The target is a putative transcriptional regulator.

Target sequence: MGSYFVYDQIKKEELIRSLTDQLTVLRTKAEVSQEQLALVIGISRQTYSTIETKKKQMSWQIYMALILYFNSNEKTKKLLHTIVEVPDGIKD

Starting antibody Fv, with heavy (HC) and light (LC) chains each numbered sequentially: VH: EVQLVESGGGVVQPGGSLRLSCVASGFTVGDARMNWVRQAPGKGLEWVAFVRYSVSQKYYAESVRGRFTISRDDSKNTVFLQMDSLRPEDTAIYYCAKLEIGLSGGHIILAFEHWGQGTLVTVSS VL: QSALTQPASVSGSPGQSITISCTGTTSDVGYLDYLSWYQQHPGKAPKAIIFDVTQRLSGISNRFSGSKFGNTASLTISGLQAEDEADYYCAAVYNNYKTLFGGGTKVTVL

Folding the sequences together gives this model.
């Protein structure tokens, strides 16, 4: 909607970092492997592993895909909104 | 080995300002979820403010929103609480607290495991 | 209203079990999903004793146990001892690390 997905680079990096720091917790709560989650969001398992281990920063597109996945998964939706800063307009 | 040491409390008049400090050791505040929690004399605990990373992930209790500002200086491993427009109901012991998050045996650790000993703020005429 | 309600006081004799309730004031049991308990002795900072409703932190006696039923979490102290005399708080972390504390319960050992 309007402008609530429009962030400067510093804010985007902080949003990405907020999610990245919690990926292992969220994925474990979702009860999926790195391979399964990578498949769901359309990237290689190797790429996902480099993101979760903080060897590579995820793109904004991957960020949005992961937010969508965890917000759509009933096992993780409440946890996501508790421990990750979610962009405006994403509802639990 | 995690330690949190608050300072900067004192007696101020209503409408005054005060700045609290929380010096951390045993971890890097820049990577942590740092909080202020206060306790009025004879009363319960009230969460006040949260900071993570730098500017964009700061949150406040409604009772202090617009009057208090949480911040940090990573080079000094210190968290601050700037308190402006102080009111008598802000009288409390102010604790610095670190919120832990993790996993233990499939359970979510989400708790304040580390607290300072607090610093007293008294707002009175 | 999303306050966490605790009884003001609970008492028991040495060796007995006591239970402290923590009830959400709404029907949203989500406040209780990651509930933690804290013990505070007079003049001291709070100490975390329970996380994730039921789990003891490292070094916490197995006399302390947590449970949840409906919109109420409970802390049970079995084998009550004099050193258990303290204030006890439940807390829920929600919505971007915001935290609600219960009003606190003073435990008196008779």
């Amino acid at each position: 909607m309007g402008s609530y997905f429009v962030y400067d680079q510093i804010k985007k990096e902080e949003l990405i970092r907020s999610l990245t720091d919690q990926l292992t917790v969220l994925r474990t709560k979702a009860e999926v492997s790195q391979e399964q989650l990578a498949l769901v969001i359309g990237i290689s398992r190797q790429t996902y592993s480099t993101i979760e281990t903080k060897k590579k920063q995820m793109s904004w597109q991957i960020y949005m895909a992961l937010i969508l996945y965890f917000n759509s998964n009933e096992k993780t939706k409440k946890l996501l909104h508790t421990i990750v800063e979610v962009p405006d307009g994403i509802k639990d | 080995e995690v330690q949190l040491v608050e300072s900067g409390g004192g007696v101020v008049q209503p409408g005054g300002s005060l700045r609290l400090s929380c010096v951390a050791s045993g971890f890097t505040v820049g990577d942590a979820r740092m909080n202020w929690v206060r306790q009025a004399p004879g009363k319960g605990l009230e969460w006040v403010a949260f900071v993570r990373y730098s500017v964009s992930q700061k949150y406040y209790a409604e009772s202090v929103r617009g009057r208090f500002t949480i911040s940090r200086d990573d080079s000094k491993n210190t968290v601050f609480l700037q308190m402006d427009s102080l009111r008598p109901e802000d009288t409390a012991i102010y604790y610095c607290a670190k919120l832990e998050i993790g996993l233990s045996g499939g359970h979510i650790i989400l708790a304040f495991e580390h607290w300072g000993q607090g610093t007293l703020v008294t707002v009175s005429s | 209203q999303s306050a966490l309600t605790q009884p003001a006081s609970v008492s028991g004799s040495p060796g007995q079990s006591i239970t402290i309730s923590c009830t959400g004031t709404t029907s949203d049991v989500g406040y209780l999903d990651y509930l933690s308990w804290y013990q505070q002795h007079p003049g001291k900072a709070p100490k975390a004793i329970i996380f994730d409703v039921t789990q003891r932190l490292s070094g916490i006696s197995n006399r302390f146990s947590g449970s949840k039923f409906g919109n109420t979490a409970s802390l049970t102290i079995s084998g009550l001892q004099a050193e258990d005399e303290a204030d006890y708080y439940c807390a829920a972390v929600y919505n971007n690390y915001k935290t609600l504390f219960g009003g606190g319960t003073k435990v008196t050992v008779l």

All structures here are computed, so read each effect on binding as a prediction rather than a measurement.

The first candidate changes HC Gly102 to Phe, LC Asn96 to Arg and LC Tyr97 to Trp. In the starting design, our template, the glycine grazes target Val25 and the asparagine makes backbone hydrogen bonds with target His81 and Thr82. The tyrosine rests on target Ile83 and hydrogen bonds to the target's Gln22 and its Thr82 and Ile83 backbone. These substitutions seem to diminish predicted affinity. The phenylalanine finds no lasting partner, the arginine loses the Thr82 bond, and the tryptophan lies against Gln22 without bonding to it. The lost bonds may explain the decline, but no single substitution can be blamed.

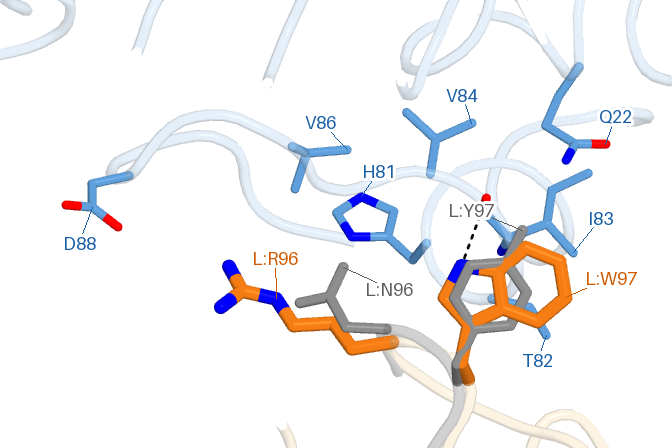
LC Tyr97 to Trp and LC Asn96 to Arg, with old side chains gray, new ones orange, and target residues, including Gln22, His81, Thr82 and Ile83, blue. In every panel, a dashed line is a polar contact in that particular model; the text follows the consensus of the predictions, so the two can differ.

Next come HC Ile101 to Glu and LC Asp33 to Glu. The isoleucine sits against target Gln22 and Ile83, while the aspartate just reaches target Lys78. This variant is predicted to bind far less tightly than the template. No reliable bound structure emerges, so there are no new contacts to inspect. A plausible cause is the cost of burying a carboxylate beside hydrophobic Ile83.

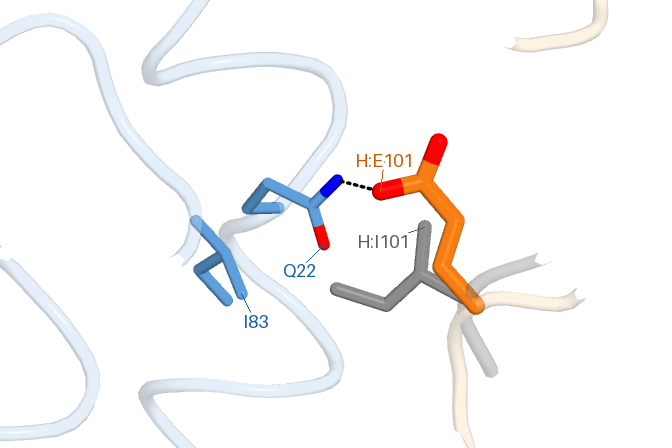
HC Ile101 to Glu, with target Gln22 and Ile83.

Now take HC Gly30 to Glu with HC Tyr53 to His. The glycine brushes target Arg17, and the tyrosine lies against target Arg17 and Asp21, hydrogen bonding to the latter. The pair likely leaves modeled complex formation about unaffected, and the template stays. The glutamate has no stable contact, the histidine keeps only Arg17, and HC Leu103 picks up target Thr24. The tyrosine's bond to Asp21 therefore appears dispensable.

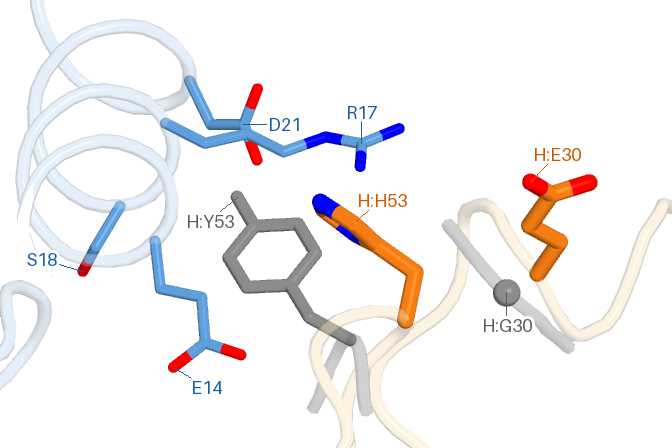
HC Tyr53 to His and HC Gly30 to Glu, with target Glu14, Arg17, Ser18 and Asp21.

Another candidate combines HC Ser54 to Asp, LC Tyr94 to Gln and LC Asn96 to Arg. The serine hydrogen bonds to target Glu14, the tyrosine skims target Thr82, and the asparagine pairs with the target backbone at His81 and Thr82. Predicted binding after these substitutions is far weaker. The complex cannot be modeled with confidence. Repulsion between the new aspartate and Glu14 is one possibility, though the LC changes may contribute.

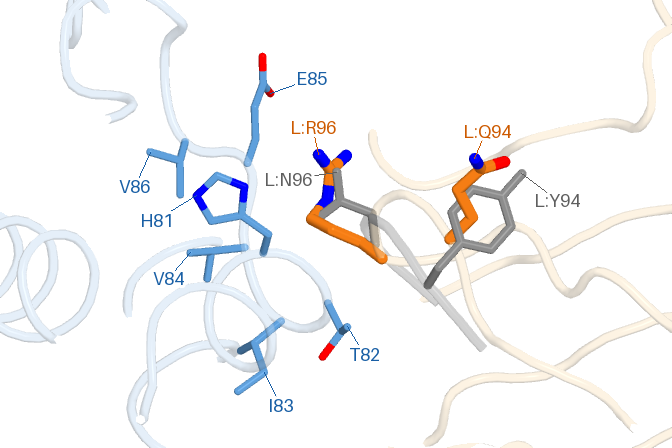
LC Asn96 to Arg and LC Tyr94 to Gln, with the target stretch from His81 to Val86.

Consider HC Tyr59 to Arg and LC Tyr34 to Thr. The HC tyrosine only grazes target Glu85, whereas the LC tyrosine leans on target Leu79. The pair is worth a look, because it hardly moves predicted binding, and it is not adopted. Neither new side chain holds the target, and HC Ser54 loses its bond to target Glu14. HC Ile108 shifts from Leu79 to target Val25 and Lys29, and HC Leu103 adds target Thr24, which may compensate.

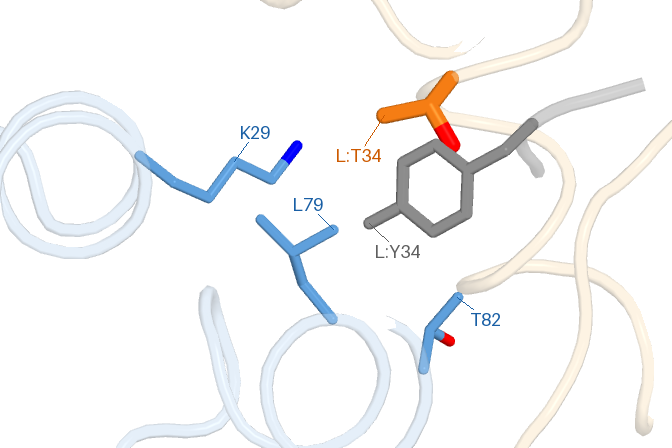
LC Tyr34 to Thr, with target Lys29, Leu79 and Thr82.

The next substitutions are HC Asp31 to Asn, HC Arg52 to Tyr and HC Gln57 to Arg. The aspartate forms a salt bridge with target Arg17, and the arginine another with target Asp21. The glutamine hydrogen bonds to target Glu85 and the backbone of target Glu14. By prediction, the set makes the binder neither much tighter nor much looser, so the template stands. Both original bridges go, as do hydrogen bonds from HC Tyr53 and HC Ser54. However, HC Tyr52 bonds to Asp21, and HC Arg57 bridges to Glu85 despite sitting near positive target Lys11. Gains and losses plausibly cancel.

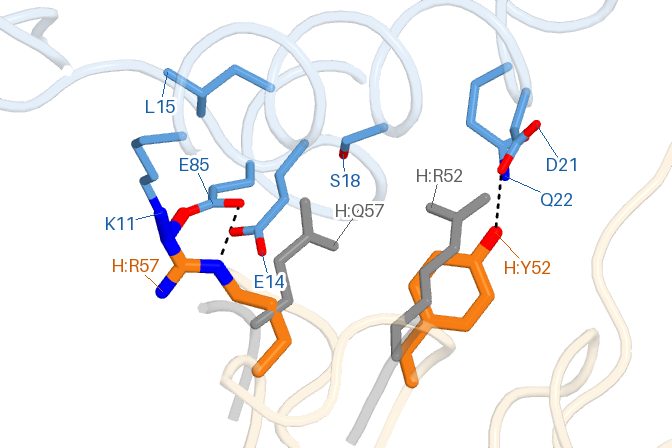
HC Gln57 to Arg and HC Arg52 to Tyr, with target residues including Lys11, Glu14, Asp21 and Glu85.

HC Arg52 to Gly and LC Tyr97 to Pro replace the salt bridge partner of target Asp21 and the residue that engages target Gln22, Thr82 and Ile83. Together they seem to lower predicted affinity. Neither replacement keeps a steady contact, and neighboring LC Asn96 loses its backbone bond to target His81. Glycine has no side chain to offer and proline has no backbone NH to donate, so either could be costly.

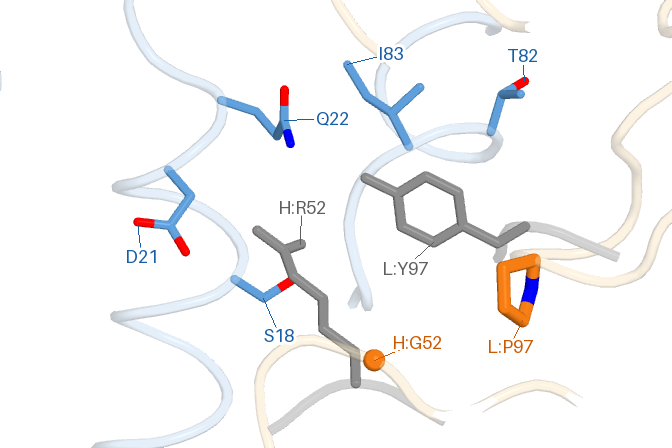
LC Tyr97 to Pro and HC Arg52 to Gly, with target Ser18, Asp21, Gln22, Thr82 and Ile83.

The following candidate carries HC Arg33 to Ser, HC Arg52 to Ser and LC Tyr94 to Lys. HC Arg52 bridges to target Asp21, while HC Arg33 and LC Tyr94 lightly touch target Gln22 and Thr82, respectively. This variant is expected to bind less tightly than the template. Neither serine engages the target, and the lysine stays marginal. Packing also rearranges, with HC Leu110 leaving target Ile83. One inference is that HC position 52 needs enough length to reach Asp21, which arginine and tyrosine have and glycine and serine lack.

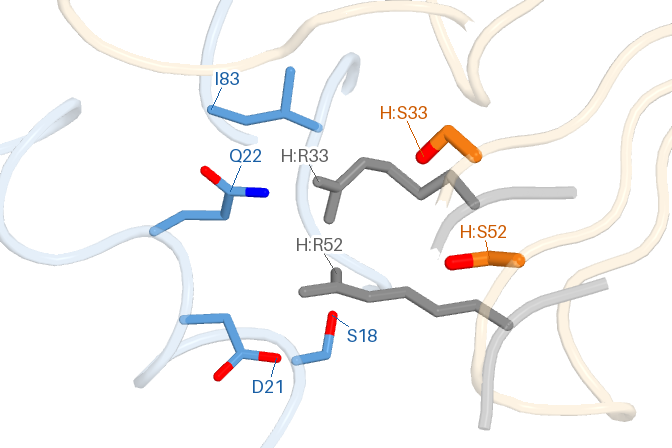
HC Arg52 to Ser and HC Arg33 to Ser, with target Ser18, Asp21, Gln22 and Ile83.

HC Leu110 to Asp and LC Tyr97 to Asn alter two residues that both press against target Ile83. The pair is predicted to strongly disfavor complex formation. No dependable binding arrangement is found. Surrounding an isoleucine with small polar groups, one of them charged, probably removes the hydrophobic enclosure it needs.

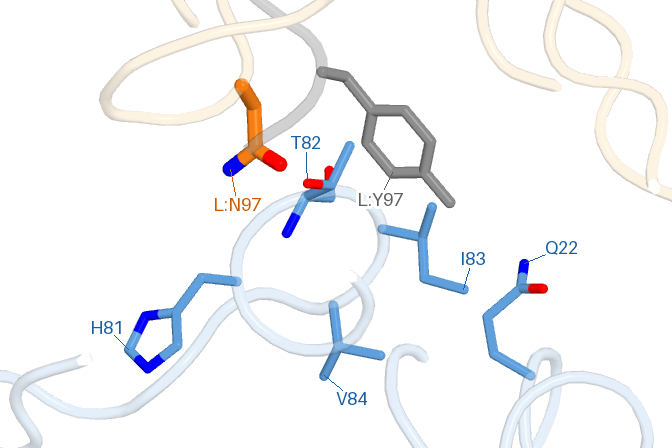
LC Tyr97 to Asn, overlaid on the template's pose, with target Gln22 and His81 to Val84.

Turn to HC Tyr53 to Phe and LC Tyr94 to Ile. The HC tyrosine contacts target Arg17 and bonds to target Asp21, and the LC tyrosine skims target Thr82. Computed binding after these substitutions is stronger, and this candidate becomes the template. The phenylalanine gives up Asp21 and lies along target Glu14, Arg17 and Ser18. The isoleucine remains peripheral, although its neighbor LC Asn95 now meets target His81. Without a hydroxyl the ring may settle better on the helix, but the LC change could share the credit.

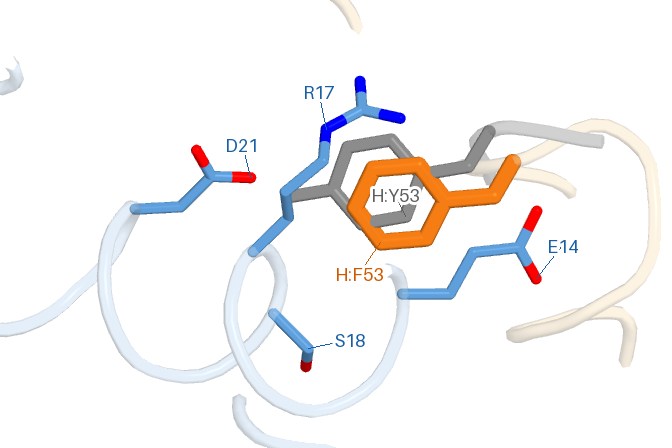
HC Tyr53 to Phe, with target Glu14, Arg17, Ser18 and Asp21.

On this template come HC Arg33 to Asn, HC Phe53 to Trp and HC Tyr59 to Asn. The arginine now bridges to target Asp21, the phenylalanine covers target Glu14, Arg17 and Ser18, and the tyrosine brushes target Glu85. The set merits attention because it impairs predicted binding. Tryptophan keeps the ring's contacts and even bonds to Asp21, but neither asparagine holds the target. HC Ser56 also loses hydrogen bonds, and HC Ile101 leaves target Gln22. These losses, with that of the bridge, may outweigh the new bond.

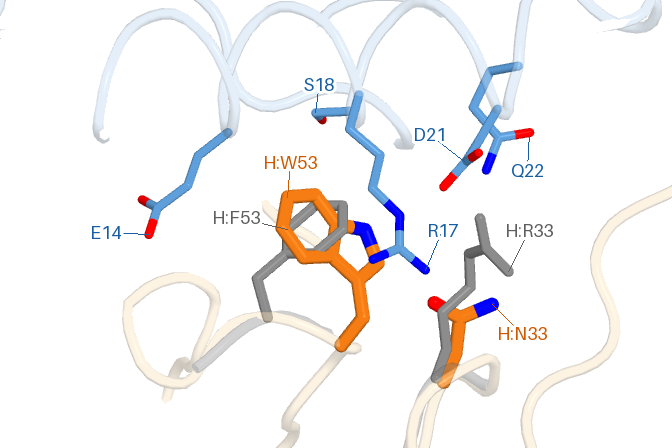
HC Phe53 to Trp and HC Arg33 to Asn, with target Glu14, Arg17, Ser18, Asp21 and Gln22.

Now pair HC Arg33 to Tyr with HC Ser54 to Glu. The arginine bridges to target Asp21, and the serine at this stage only grazes target Glu14. The pair likely makes the binder tighter in the model, and both substitutions enter the template. HC Tyr33 hydrogen bonds to target Gln22, while LC Tyr97 releases Gln22 and gains contact with target Val84. The glutamate has no steady partner. Tyrosine may succeed where asparagine did not because it supplies a new bond in exchange for the bridge, although its effect is not isolated.

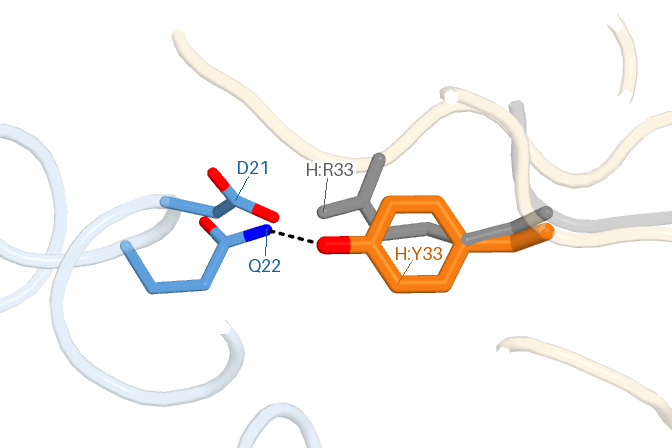
HC Arg33 to Tyr, with target Asp21 and Gln22.

Next are HC Ser56 to Thr and LC Tyr97 to Phe. The serine bonds to target Glu14. The tyrosine bonds to target Ser18 and the target's Thr82 and Ile83 backbone, and rests on Ile83 and Val84. The substitutions seem to leave predicted affinity roughly intact and are not carried forward. Threonine keeps Glu14 and adds contact with target Lys11. Phenylalanine loses the Ser18 and Ile83 bonds but retains the Thr82 backbone bond and the packing against Ile83. The ring may thus matter more than its hydroxyl, unless the threonine masks a loss.

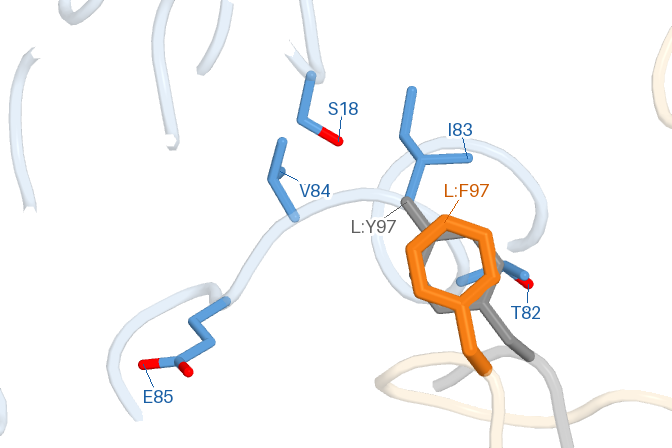
LC Tyr97 to Phe, with target Ser18 and Thr82 to Glu85.

Another candidate brings HC Gln57 to Met, LC Val93 to Pro and LC Asn95 to Glu. The glutamine bonds to target Ser18 and Glu85, the valine touches target Thr82, and the asparagine lies on target His81 and bonds to target Asp92. This variant is predicted to bind more tightly than the template and replaces it. Methionine spreads across target Glu14, Leu15, Ser18 and Glu85, while HC Tyr59 takes up a bond to Glu85. The LC replacements keep their packing, though the Asp92 bond goes. A flexible nonpolar chain reaching Leu15 is an attractive explanation, but proline might also help by stiffening its loop.

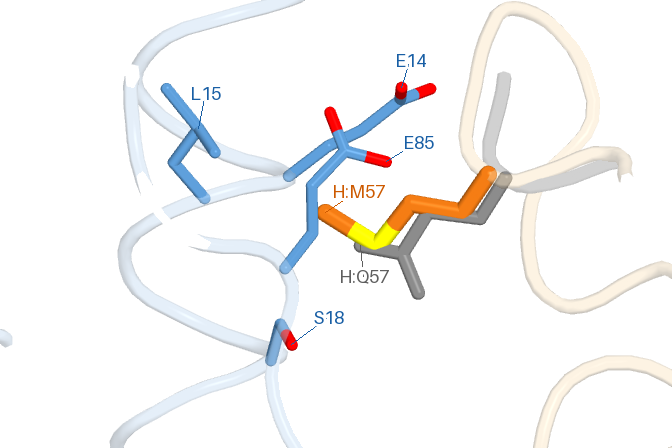
HC Gln57 to Met, with target Glu14, Leu15, Ser18 and Glu85.

Now consider HC Phe53 to Ser, HC Gly102 to Val and LC Tyr97 to Ser. The phenylalanine covers target Glu14, Arg17 and Ser18, the glycine skims target Val25, and the tyrosine engages Ser18 and the target stretch from Thr82 to Glu85. The set is expected to disfavor complex formation strongly. HC Ser53 offers only a hydrogen bond to Glu14, LC Ser97 bonds only to Thr82, and the valine finds no stable contact. HC Met57 also slips off target Glu14 and Leu15. Losing two aromatic surfaces probably costs more than small polar groups can repay.

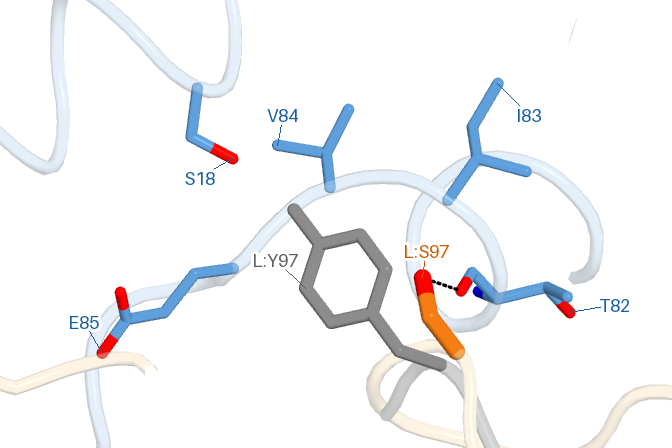
LC Tyr97 to Ser, with target Ser18 and Thr82 to Glu85.

The best design therefore carries HC Arg33 to Tyr, HC Tyr53 to Phe, HC Ser54 to Glu, HC Gln57 to Met, LC Val93 to Pro, LC Tyr94 to Ile and LC Asn95 to Glu. It is predicted to bind far better than the start, and its interface is modeled with confidence.

Final sequence: VH: EVQLVESGGGVVQPGGSLRLSCVASGFTVGDAYMNWVRQAPGKGLEWVAFVRFEVSMKYYAESVRGRFTISRDDSKNTVFLQMDSLRPEDTAIYYCAKLEIGLSGGHIILAFEHWGQGTLVTVSS VL: QSALTQPASVSGSPGQSITISCTGTTSDVGYLDYLSWYQQHPGKAPKAIIFDVTQRLSGISNRFSGSKFGNTASLTISGLQAEDEADYYCAAPIENYKTLFGGGTKVTVL

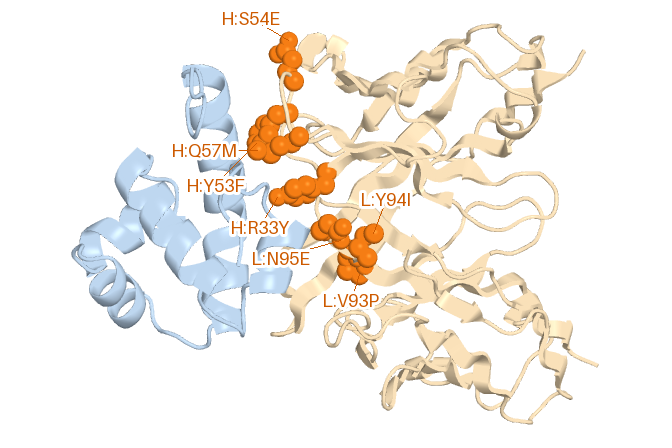
The whole final complex, with the target pale blue, the binder pale orange, and side chains that differ from the start as orange spheres.

For this target, the predictions favor a hydrophobic enclosure around its Ile83, built from HC Ile101, HC Leu110 and a ring at LC position 97, where tyrosine serves and phenylalanine appears tolerated. LC positions 96 and 97 also pair with the target backbone at His81 and Thr82. Along the target helix from Glu14 to Ser18, the predictions favor broad nonpolar packing from HC Phe53 and HC Met57. HC Leu103 and HC Ile108 cover the area around target Val25, and LC Tyr34 covers target Leu79.

Around this packing, the favored design places polar groups that reach their partners: HC Arg52 for target Asp21, HC Tyr33 for target Gln22, HC Asp31 for target Arg17, HC Ser56 for target Glu14 and HC Tyr59 for target Glu85. Every substitution is tested alongside others, so the cautions are inferences. The predictions argue against acidic residues beside target Ile83, very short side chains at HC position 52, and small residues or proline at LC position 97. They give no support to serine at HC position 53, added bulk at HC position 102 or arginine at LC position 96.